# Reshaping a minibinder against a bacterial peroxiredoxin

The target was a thioredoxin-dependent peroxiredoxin from Bacillota: MNYDFNLYSSQREGVSLENYKGKKLVLYFYPKDNTPGCTMEAIEFGELYDEFKKLDVEVVGISRDGVKSHKNFTAKHNLPFELLSDKDREISGQYGLLSPTKMYGKDAIKTERATFIFDEESNMIKEFRNVKPAGHAQEVLDYLKSLE

The starting design was a 67-residue helical minibinder: DYAELFAAFGRFRRVVESPLGNDPAAVEEAFEPFFEIVVDLDPPEITPRVRRQMEEARRIIDAVRAR

Modelled complex:
């Protein structure tokens, strides 16, 4: 499966997996900025960020929100990592995270909360699917420590 | 943090209670931001207050579409 992308982020333009080579990468997909679960997940990753840095691991979030929303969300919660803007959910779809649903008689597409870990050469080595926000950042950190 | 969800519902209610509430397209447009948040909520995020707002939105939208 091709996991690569080329996206704007809260910090820069044209970000791809190549930009993270040399370190392990935690790429976590969440549905939308400024919602309860997504805020909790982001804050918990932020609180553990120094622990990820000790392992030479980068943390990056990704959602459908635009760069302006990501910058505001980052500033509001003092998030120390970058957020990628997947505006049309093309990358979320490429990762198999989109499911059709119906609510209020409306067709919609639900985004699955998931986390993918890439090694230092950008090979995907672990995926977490159907993620629950509470405790997930610690779950990911524990997994990474288990590789040592 | 529920602030954006509650604000989206508040904006929706304000449109419904205004003269624009008689225009189905305006009501549907005002509903969209609230809908986009609630469609992706996990079950634990659906508090009693959120559930009441979702149920009220259901009643309003059903009524608008029945016209």
């Amino acid at each position: 499966m091709n996991y690569d992308f080329n996206l704007y982020s809260s910090q820069r333009e044209g970000v791809s997996l190549e930009n993270y080579k040399g370190k392990k990468l935690v790429l976590y997909f969440y549905p939308k900025d400024n919602t309860p679960g997504c805020t909790m997940e982001a804050i918990e990753f932020g609180e553990l960020y120094d622990e990820f840095k000790k392992l030479d691991v980068e943390v990056v979030g990704i959602s459908r929100d635009g760069v302006k929303s990501h910058k505001n969300f980052t500033a509001k919660h003092n998030l120390p990592f970058e957020l990628l803007s997947d505006k049309d959910r093309e990358i979320s779809g490429q990762y198999g995270l989109l499911s059709p649903t119906k609510m209020y008689g409306k067709d919609a597409i639900k985004t699955e909360r998931a986390t993918f870990i890439f090694d230092e050469e950008s090979n995907m080595i672990k995926e977490f699917r159907n993620v629950k926000p509470a405790g997930h950042a610690q779950e990911v950190l524990d997994y990474l420590k288990s590789l040592e | 943090d529920y602030a954006e969800l509650f604000a989206a519902f508040g904006r929706f209610r304000r449109v419904v209670e205004s003269p624009l509430g008689n225009d189905p397209a305006a009501v549907e447009e005002a509903f969209e931001p609230f809908f986009e948040i609630v469609v992706d909520l996990d079950p634990p995020e659906i508090t009693p207050r959120v559930r009441r707002q979702m149920e009220e939105a259901r009643r309003i939208i059903d009524a608008v579409r029945a016209r």

The site had two parts. One ran from the target's P31 through a loop into the helix bearing P36, G37 and T39, with K76 and R113 nearby. It met the binder's N-terminus and residues 40 to 45. The other spanned the target's M103 to K110, where Y104 sat in a loop between strands, and it faced binder helices 2 and 3.

Nothing here was measured: the structures were computed, and every effect on binding was a judgment drawn from how a model rated the interface. Each mutant was built from the working design, the best so far, and compared with it.

## R58E

We begin in binder helix 3, where R58E was predicted to leave the complex about as stable as before. The arginine had rested against the target's Y104, and the glutamate did too. Since reversing the charge mattered so little, this contact may have relied on the carbon stem that both side chains share. The starting sequence remained the working design.

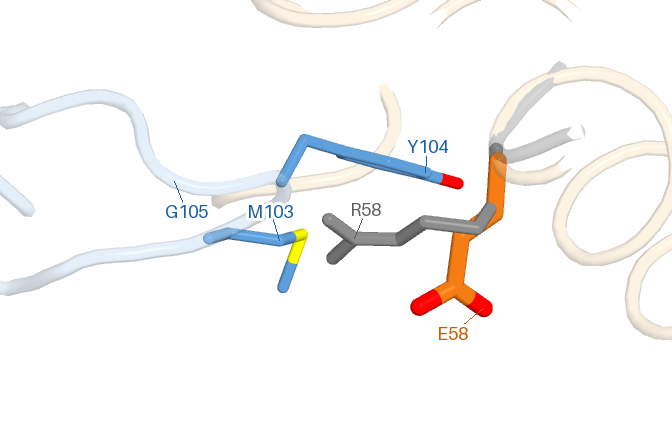
R58E near the target's M103, Y104 and G105, with the old side chain gray, the new one orange and target residues blue. Here and below, any dashes link polar atoms that lie close in one sampled model; some don't hold up in repeat predictions, and the text doesn't count them.

## F31P

F31P, in binder helix 2, was expected to hurt. The phenylalanine had lain against the target's Y104, but the mutant could not be placed reliably on the target. Proline lacks the backbone NH that a helix uses for hydrogen bonding, so a distorted helix was a plausible cause. The replacement was dropped.

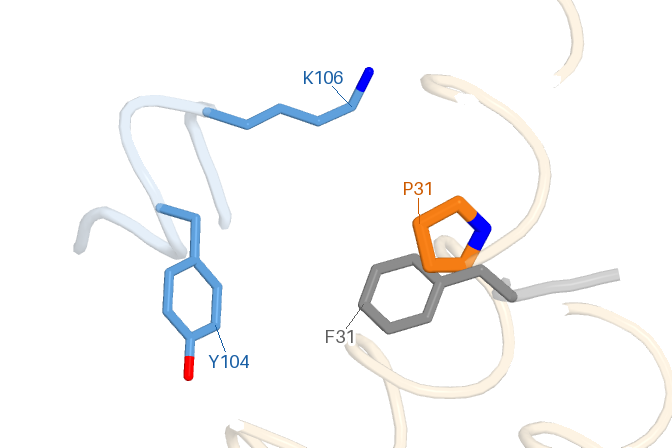
F31P beside the target's Y104 and K106.

## D1Y

At the binder's N-terminus, D1Y was predicted to destabilize the complex. The aspartate had touched the target's T39 and formed a salt bridge with its K76. Tyrosine has no negative charge to offer that lysine, which may explain the setback, although the mutant's position was too uncertain to tell. D1 stayed.

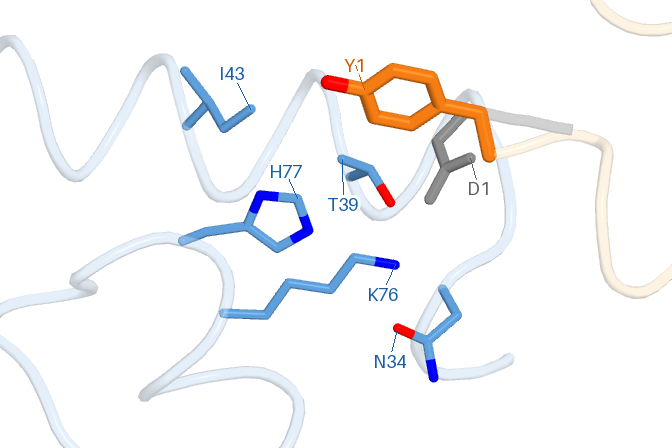
D1Y with the target's N34, T39, K76 and H77.

## M54F and R58A

Made together in binder helix 3, M54F and R58A were expected to hurt. Both original residues had engaged the target's Y104, M54 through a backbone hydrogen bond and R58 through packing. No dependable binding arrangement emerged for the mutant. Either the rigid new ring or the shortened side chain could have been responsible, and neither was kept.

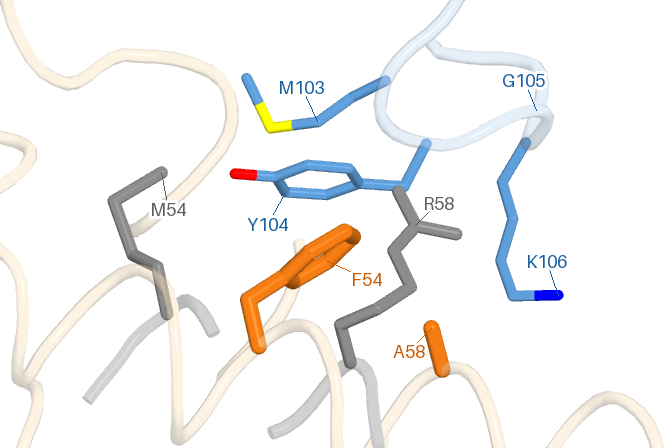
M54F and R58A alongside the target's M103 through K106.

## D1I and F31N

Pairing D1I at the N-terminus with F31N in helix 2 was predicted to destabilize the complex. Isoleucine could not reproduce the salt bridge to the target's K76, and asparagine removed a ring that had contacted its Y104. With the mutant's placement again in doubt, the two effects could not be separated. The working design stood.

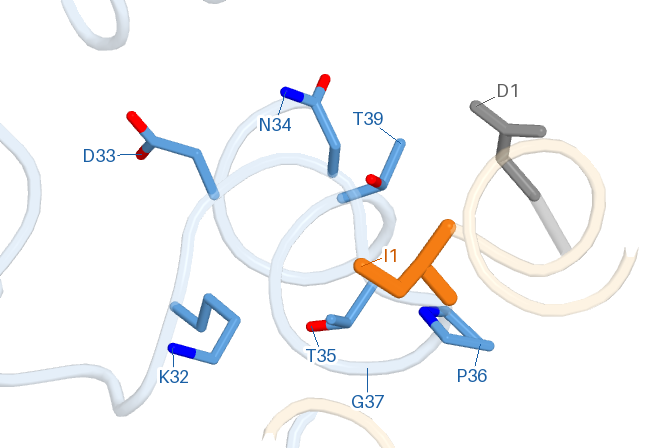
D1I near the target's K32 through G37 and T39, with the mutant laid onto the earlier design's pose.

## D40A

D40A, at the end of binder helix 2, was expected to help. The aspartate had pressed against the target's P31 and hydrogen-bonded to the backbone of its T111. Alanine instead leaned on the target's K32. Around it, binder E36 gained a salt bridge to the target's R64, while binder V39 and L41 met the target's A108 and T35, respectively. Some contacts with the target's Y104 were lost.

Why might giving up a hydrogen bond pay? Partly burying a carboxylate costs it water, whereas alanine is small and suits a helix, so the binder may have settled more comfortably. This mutant became the working design.

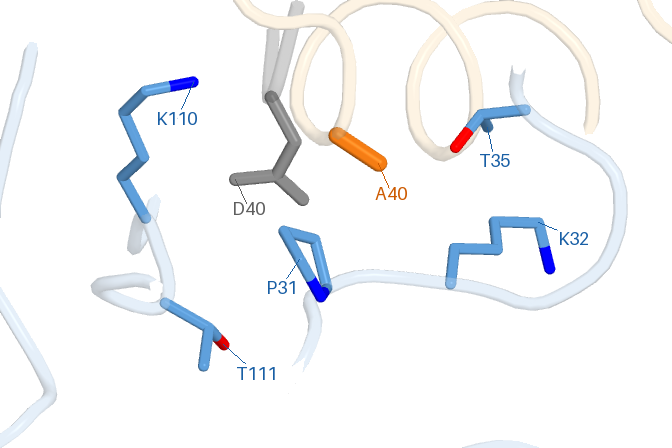
D40A among the target's P31, K32, T35, K110 and T111.

## F35Y

F35Y, in the middle of binder helix 2, was predicted to destabilize the complex severely. Phenylalanine had sat against the target's M103, K106 and A108. Tyrosine touched the first two, exchanging A108 for Y104, and neighboring binder contacts rearranged. The added hydroxyl showed no hydrogen bond to the target and may have fitted poorly, but the contacts did not account for so large an effect. It was set aside.

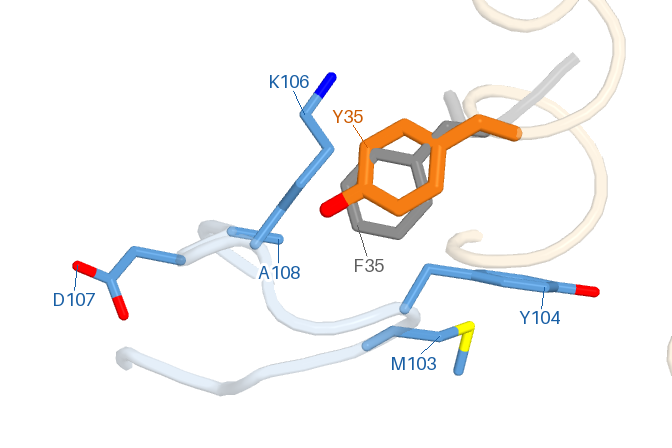
F35Y against the target's M103, Y104, K106, D107 and A108.

## Y2V and F31D

Together, Y2V in helix 1 and F31D in helix 2 were expected to make little difference. Valine only grazed the target's P36, where tyrosine had packed. Binder F31 had by now shifted onto the target's K106, and aspartate turned that contact into a salt bridge while also hydrogen-bonding to the target's Y104.

Gains and losses may have cancelled, though neither replacement was tested alone. Position 31 evidently did not always need a ring. The working design was unchanged.

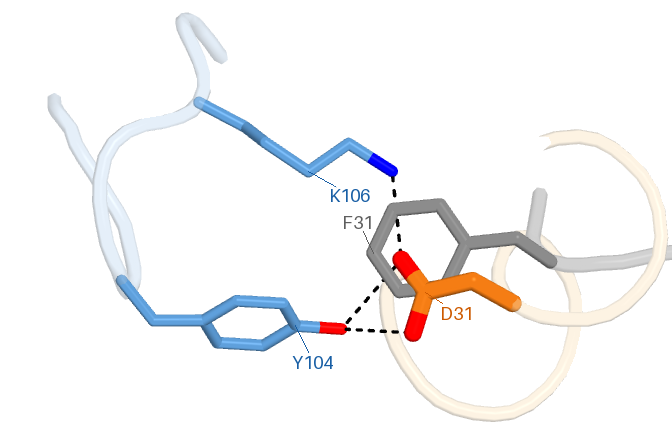
F31D next to the target's Y104 and K106.

## F35R

Back at binder position 35, F35R was predicted to stabilize the complex. Where phenylalanine had offered only packing, arginine hydrogen-bonded to the backbones of the target's M103, K106 and D107, and lay along its M103 and Y104. Binder F31 and F34 also came onto the target's Y104, and binder V38 onto its M103.

Arginine carries a fan of hydrogen-bond donors on a flexible stem, well suited to reaching backbone carbonyls. That apparently outweighed sitting near the positive charge of the target's K106. F35R joined D40A in the working design.

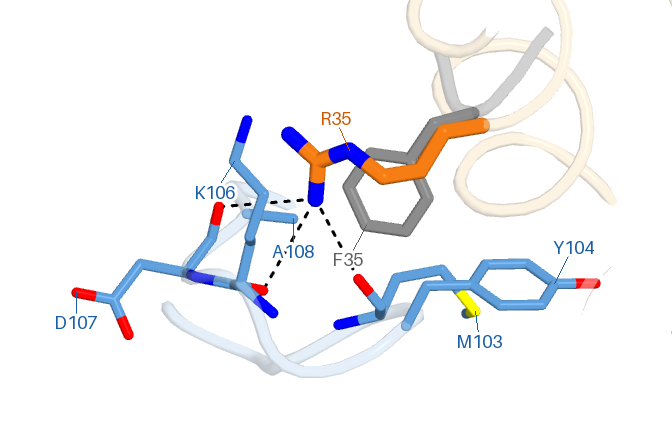
F35R with the target's M103, Y104, K106, D107 and A108.

## R35H

R35H, at the same helix 2 position, was expected to hurt badly. Histidine kept the hydrogen bond to the target's M103 backbone but lost those to K106 and D107, and binder F34 and A57 left the target's Y104. The shorter side chain probably could not span the same stretch of backbone. Arginine was retained.

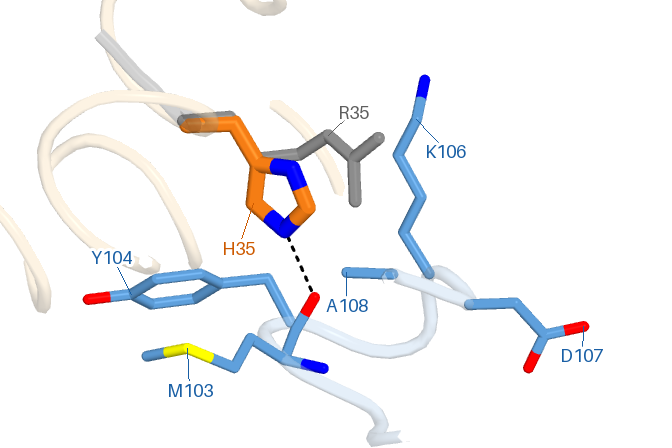
R35H facing the target's M103, Y104, K106, D107 and A108.

## P44E and E45D

In the loop after binder helix 2, P44E and E45D were jointly predicted to stabilize the complex. Proline had made no lasting contact, and glutamate merely brushed the target's K132. D45 did what E45 had done, resting on the target's P36 and hydrogen-bonding to the G37 backbone. An acidic side chain suits such a spot, where a helix begins and exposes its NH groups.

Elsewhere, binder E4 gained a salt bridge to the target's K32 and binder D42 reached its P133, while binder L41 lost a backbone hydrogen bond to its K110. The loop may have seated better, but neither replacement could claim the credit alone. Both entered the working design.

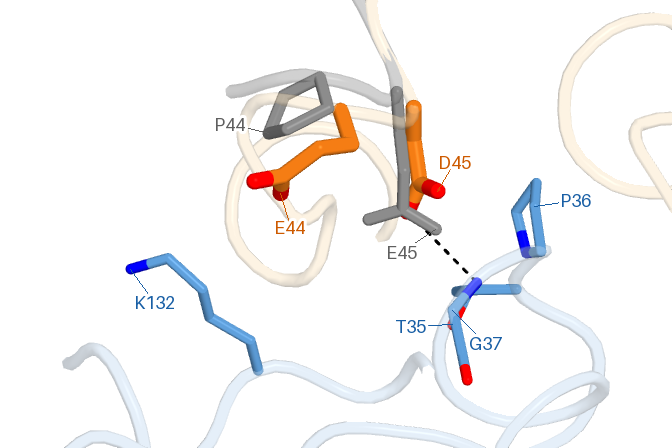
P44E and E45D near the target's T35, P36, G37 and K132.

## R58Y

For R58Y in binder helix 3, the prediction was strong destabilization. Arginine had contacted the target's Y104, and tyrosine spread onto its M103 and K106 as well. Yet binder F31 and F34 came off Y104, and binder E4 lost its salt bridge to the target's K32. The bulky ring may have improved its own packing by displacing the rest of the interface. R58 stayed.

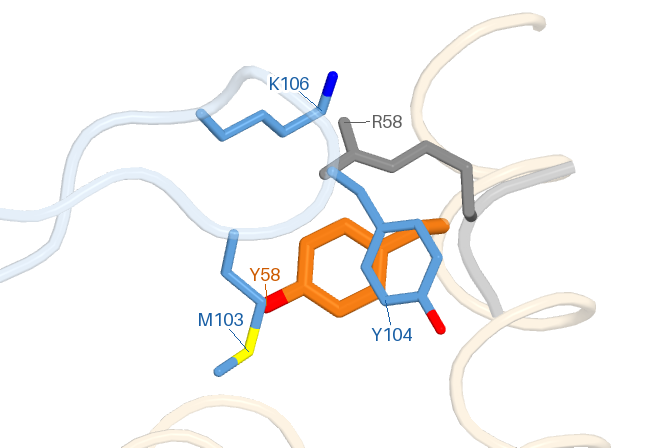
R58Y with the target's M103, Y104 and K106, the old binder laid onto the new pose.

## A57V

One residue earlier in that helix, A57V was expected to hurt. Both side chains touched the target's Y104, so the contacts offered little explanation. Valine is larger and its branching is less favorable in a helix, either of which might have mattered. Alanine was kept.

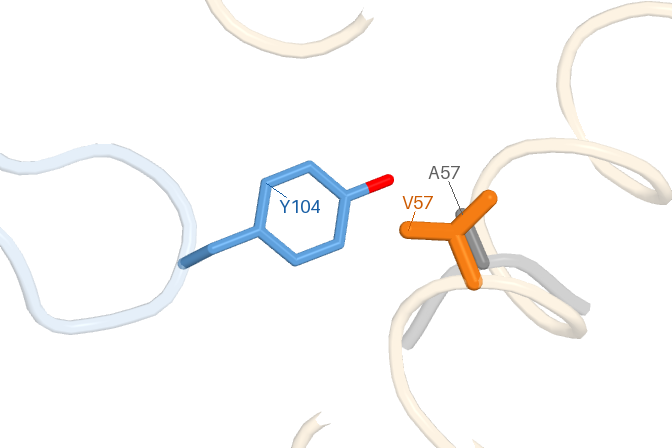
A57V beside the target's Y104.

## E4N and R35Y

Combining E4N in helix 1 with R35Y in helix 2 was predicted to destabilize the complex sharply. Binder E4 had formed a salt bridge with the target's K32 and a hydrogen bond with its N34, whereas asparagine scarcely reached N34. Tyrosine still bonded to the target's K106 and D107 backbones, but not to that of M103. Both parts of the site thus lost polar contacts, and the blame could not be divided. The pair was discarded.

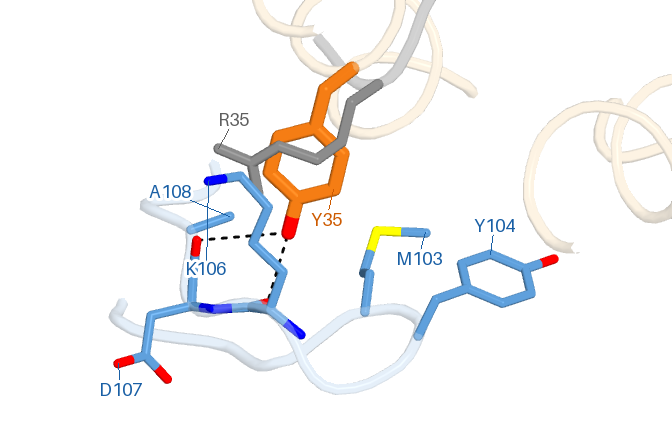
R35Y amid the target's M103, Y104, K106, D107 and A108.

## R35F and R58K

R35F in helix 2 with R58K in helix 3 was expected to hurt a great deal. Lysine preserved the contact with the target's Y104. Phenylalanine packed broadly, including on the target's A108, but could not supply arginine's hydrogen bonds. The earlier comparison of these two residues made position 35 the likelier cause, without clearing R58K. Neither was adopted.

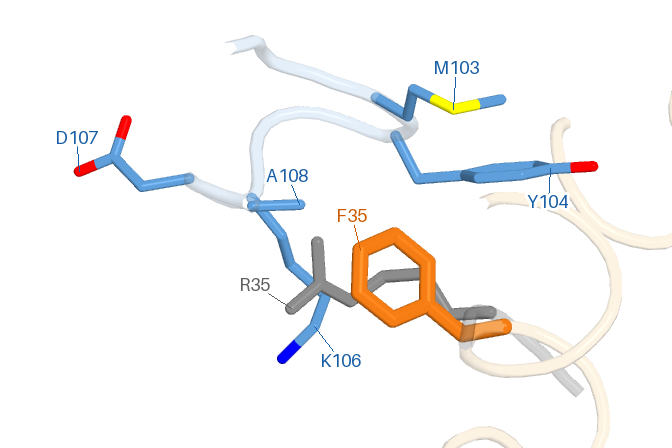
R35F by the target's M103, Y104, K106, D107 and A108.

## R58E and R65L

Within binder helix 3, R58E plus R65L was predicted to be heavily destabilizing. Glutamate again stayed on the target's Y104. Binder R65 had hydrogen-bonded to the Y104 backbone and lain against the target's K106, but leucine found no consistent partner. Binder R35 also lost its bond to the K106 backbone. Suspicion fell on R65L because R58E alone had been neutral, although that was in an earlier design. Both arginines remained.

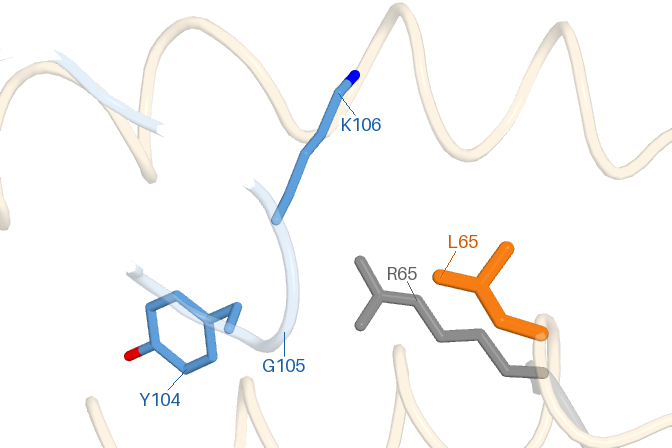
R65L near the target's Y104, G105 and K106.

## F34W

In binder helix 2, F34W was expected to hurt. Tryptophan contacted the target's Y104 as phenylalanine had, but binder V39 no longer packed on the target's K110. The larger ring may have nudged the helix out of place, and it was not carried forward.

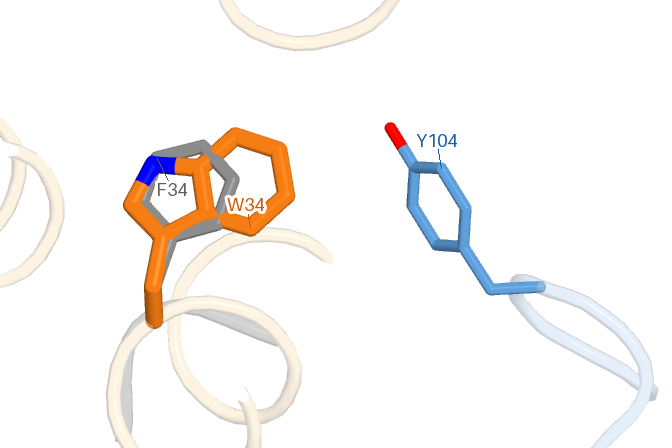
F34W against the target's Y104.

## The resulting design

The best design overall carried F35R, D40A, P44E and E45D: DYAELFAAFGRFRRVVESPLGNDPAAVEEAFEPFREIVVALDPEDITPRVRRQMEEARRIIDAVRAR

It was predicted to bind far better than the starting design, and its interface was modelled with confidence.

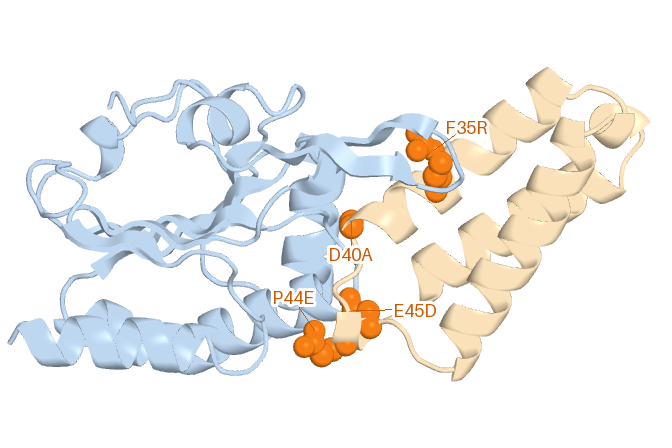
The whole final complex, with the target pale blue, the binder pale orange and side chains that differ from the start as orange spheres.

## What this target wants

Along the target's M103 to D107, the predictions favored reaching the backbone with arginine at binder position 35 and, less certainly, at 65. Around the target's Y104, they favored a close fit from binder F31, F34, V38, A57 and R58, with possible room for an acidic residue at 31 or 58.

On the other side, they favored alanine at binder position 40 and the E44–D45 pair, with D45 at the start of the target's P36 helix. The acidic binder residues D1, E4 and D42 paired with the target's K76, K32 and R113, respectively.

The predictions argued against proline at binder position 31, tyrosine at 1, rings in place of R35, and extra bulk at 34, 57 or 58. Near the target's Y104, a side chain that fitted among its neighbors fared better than a larger one.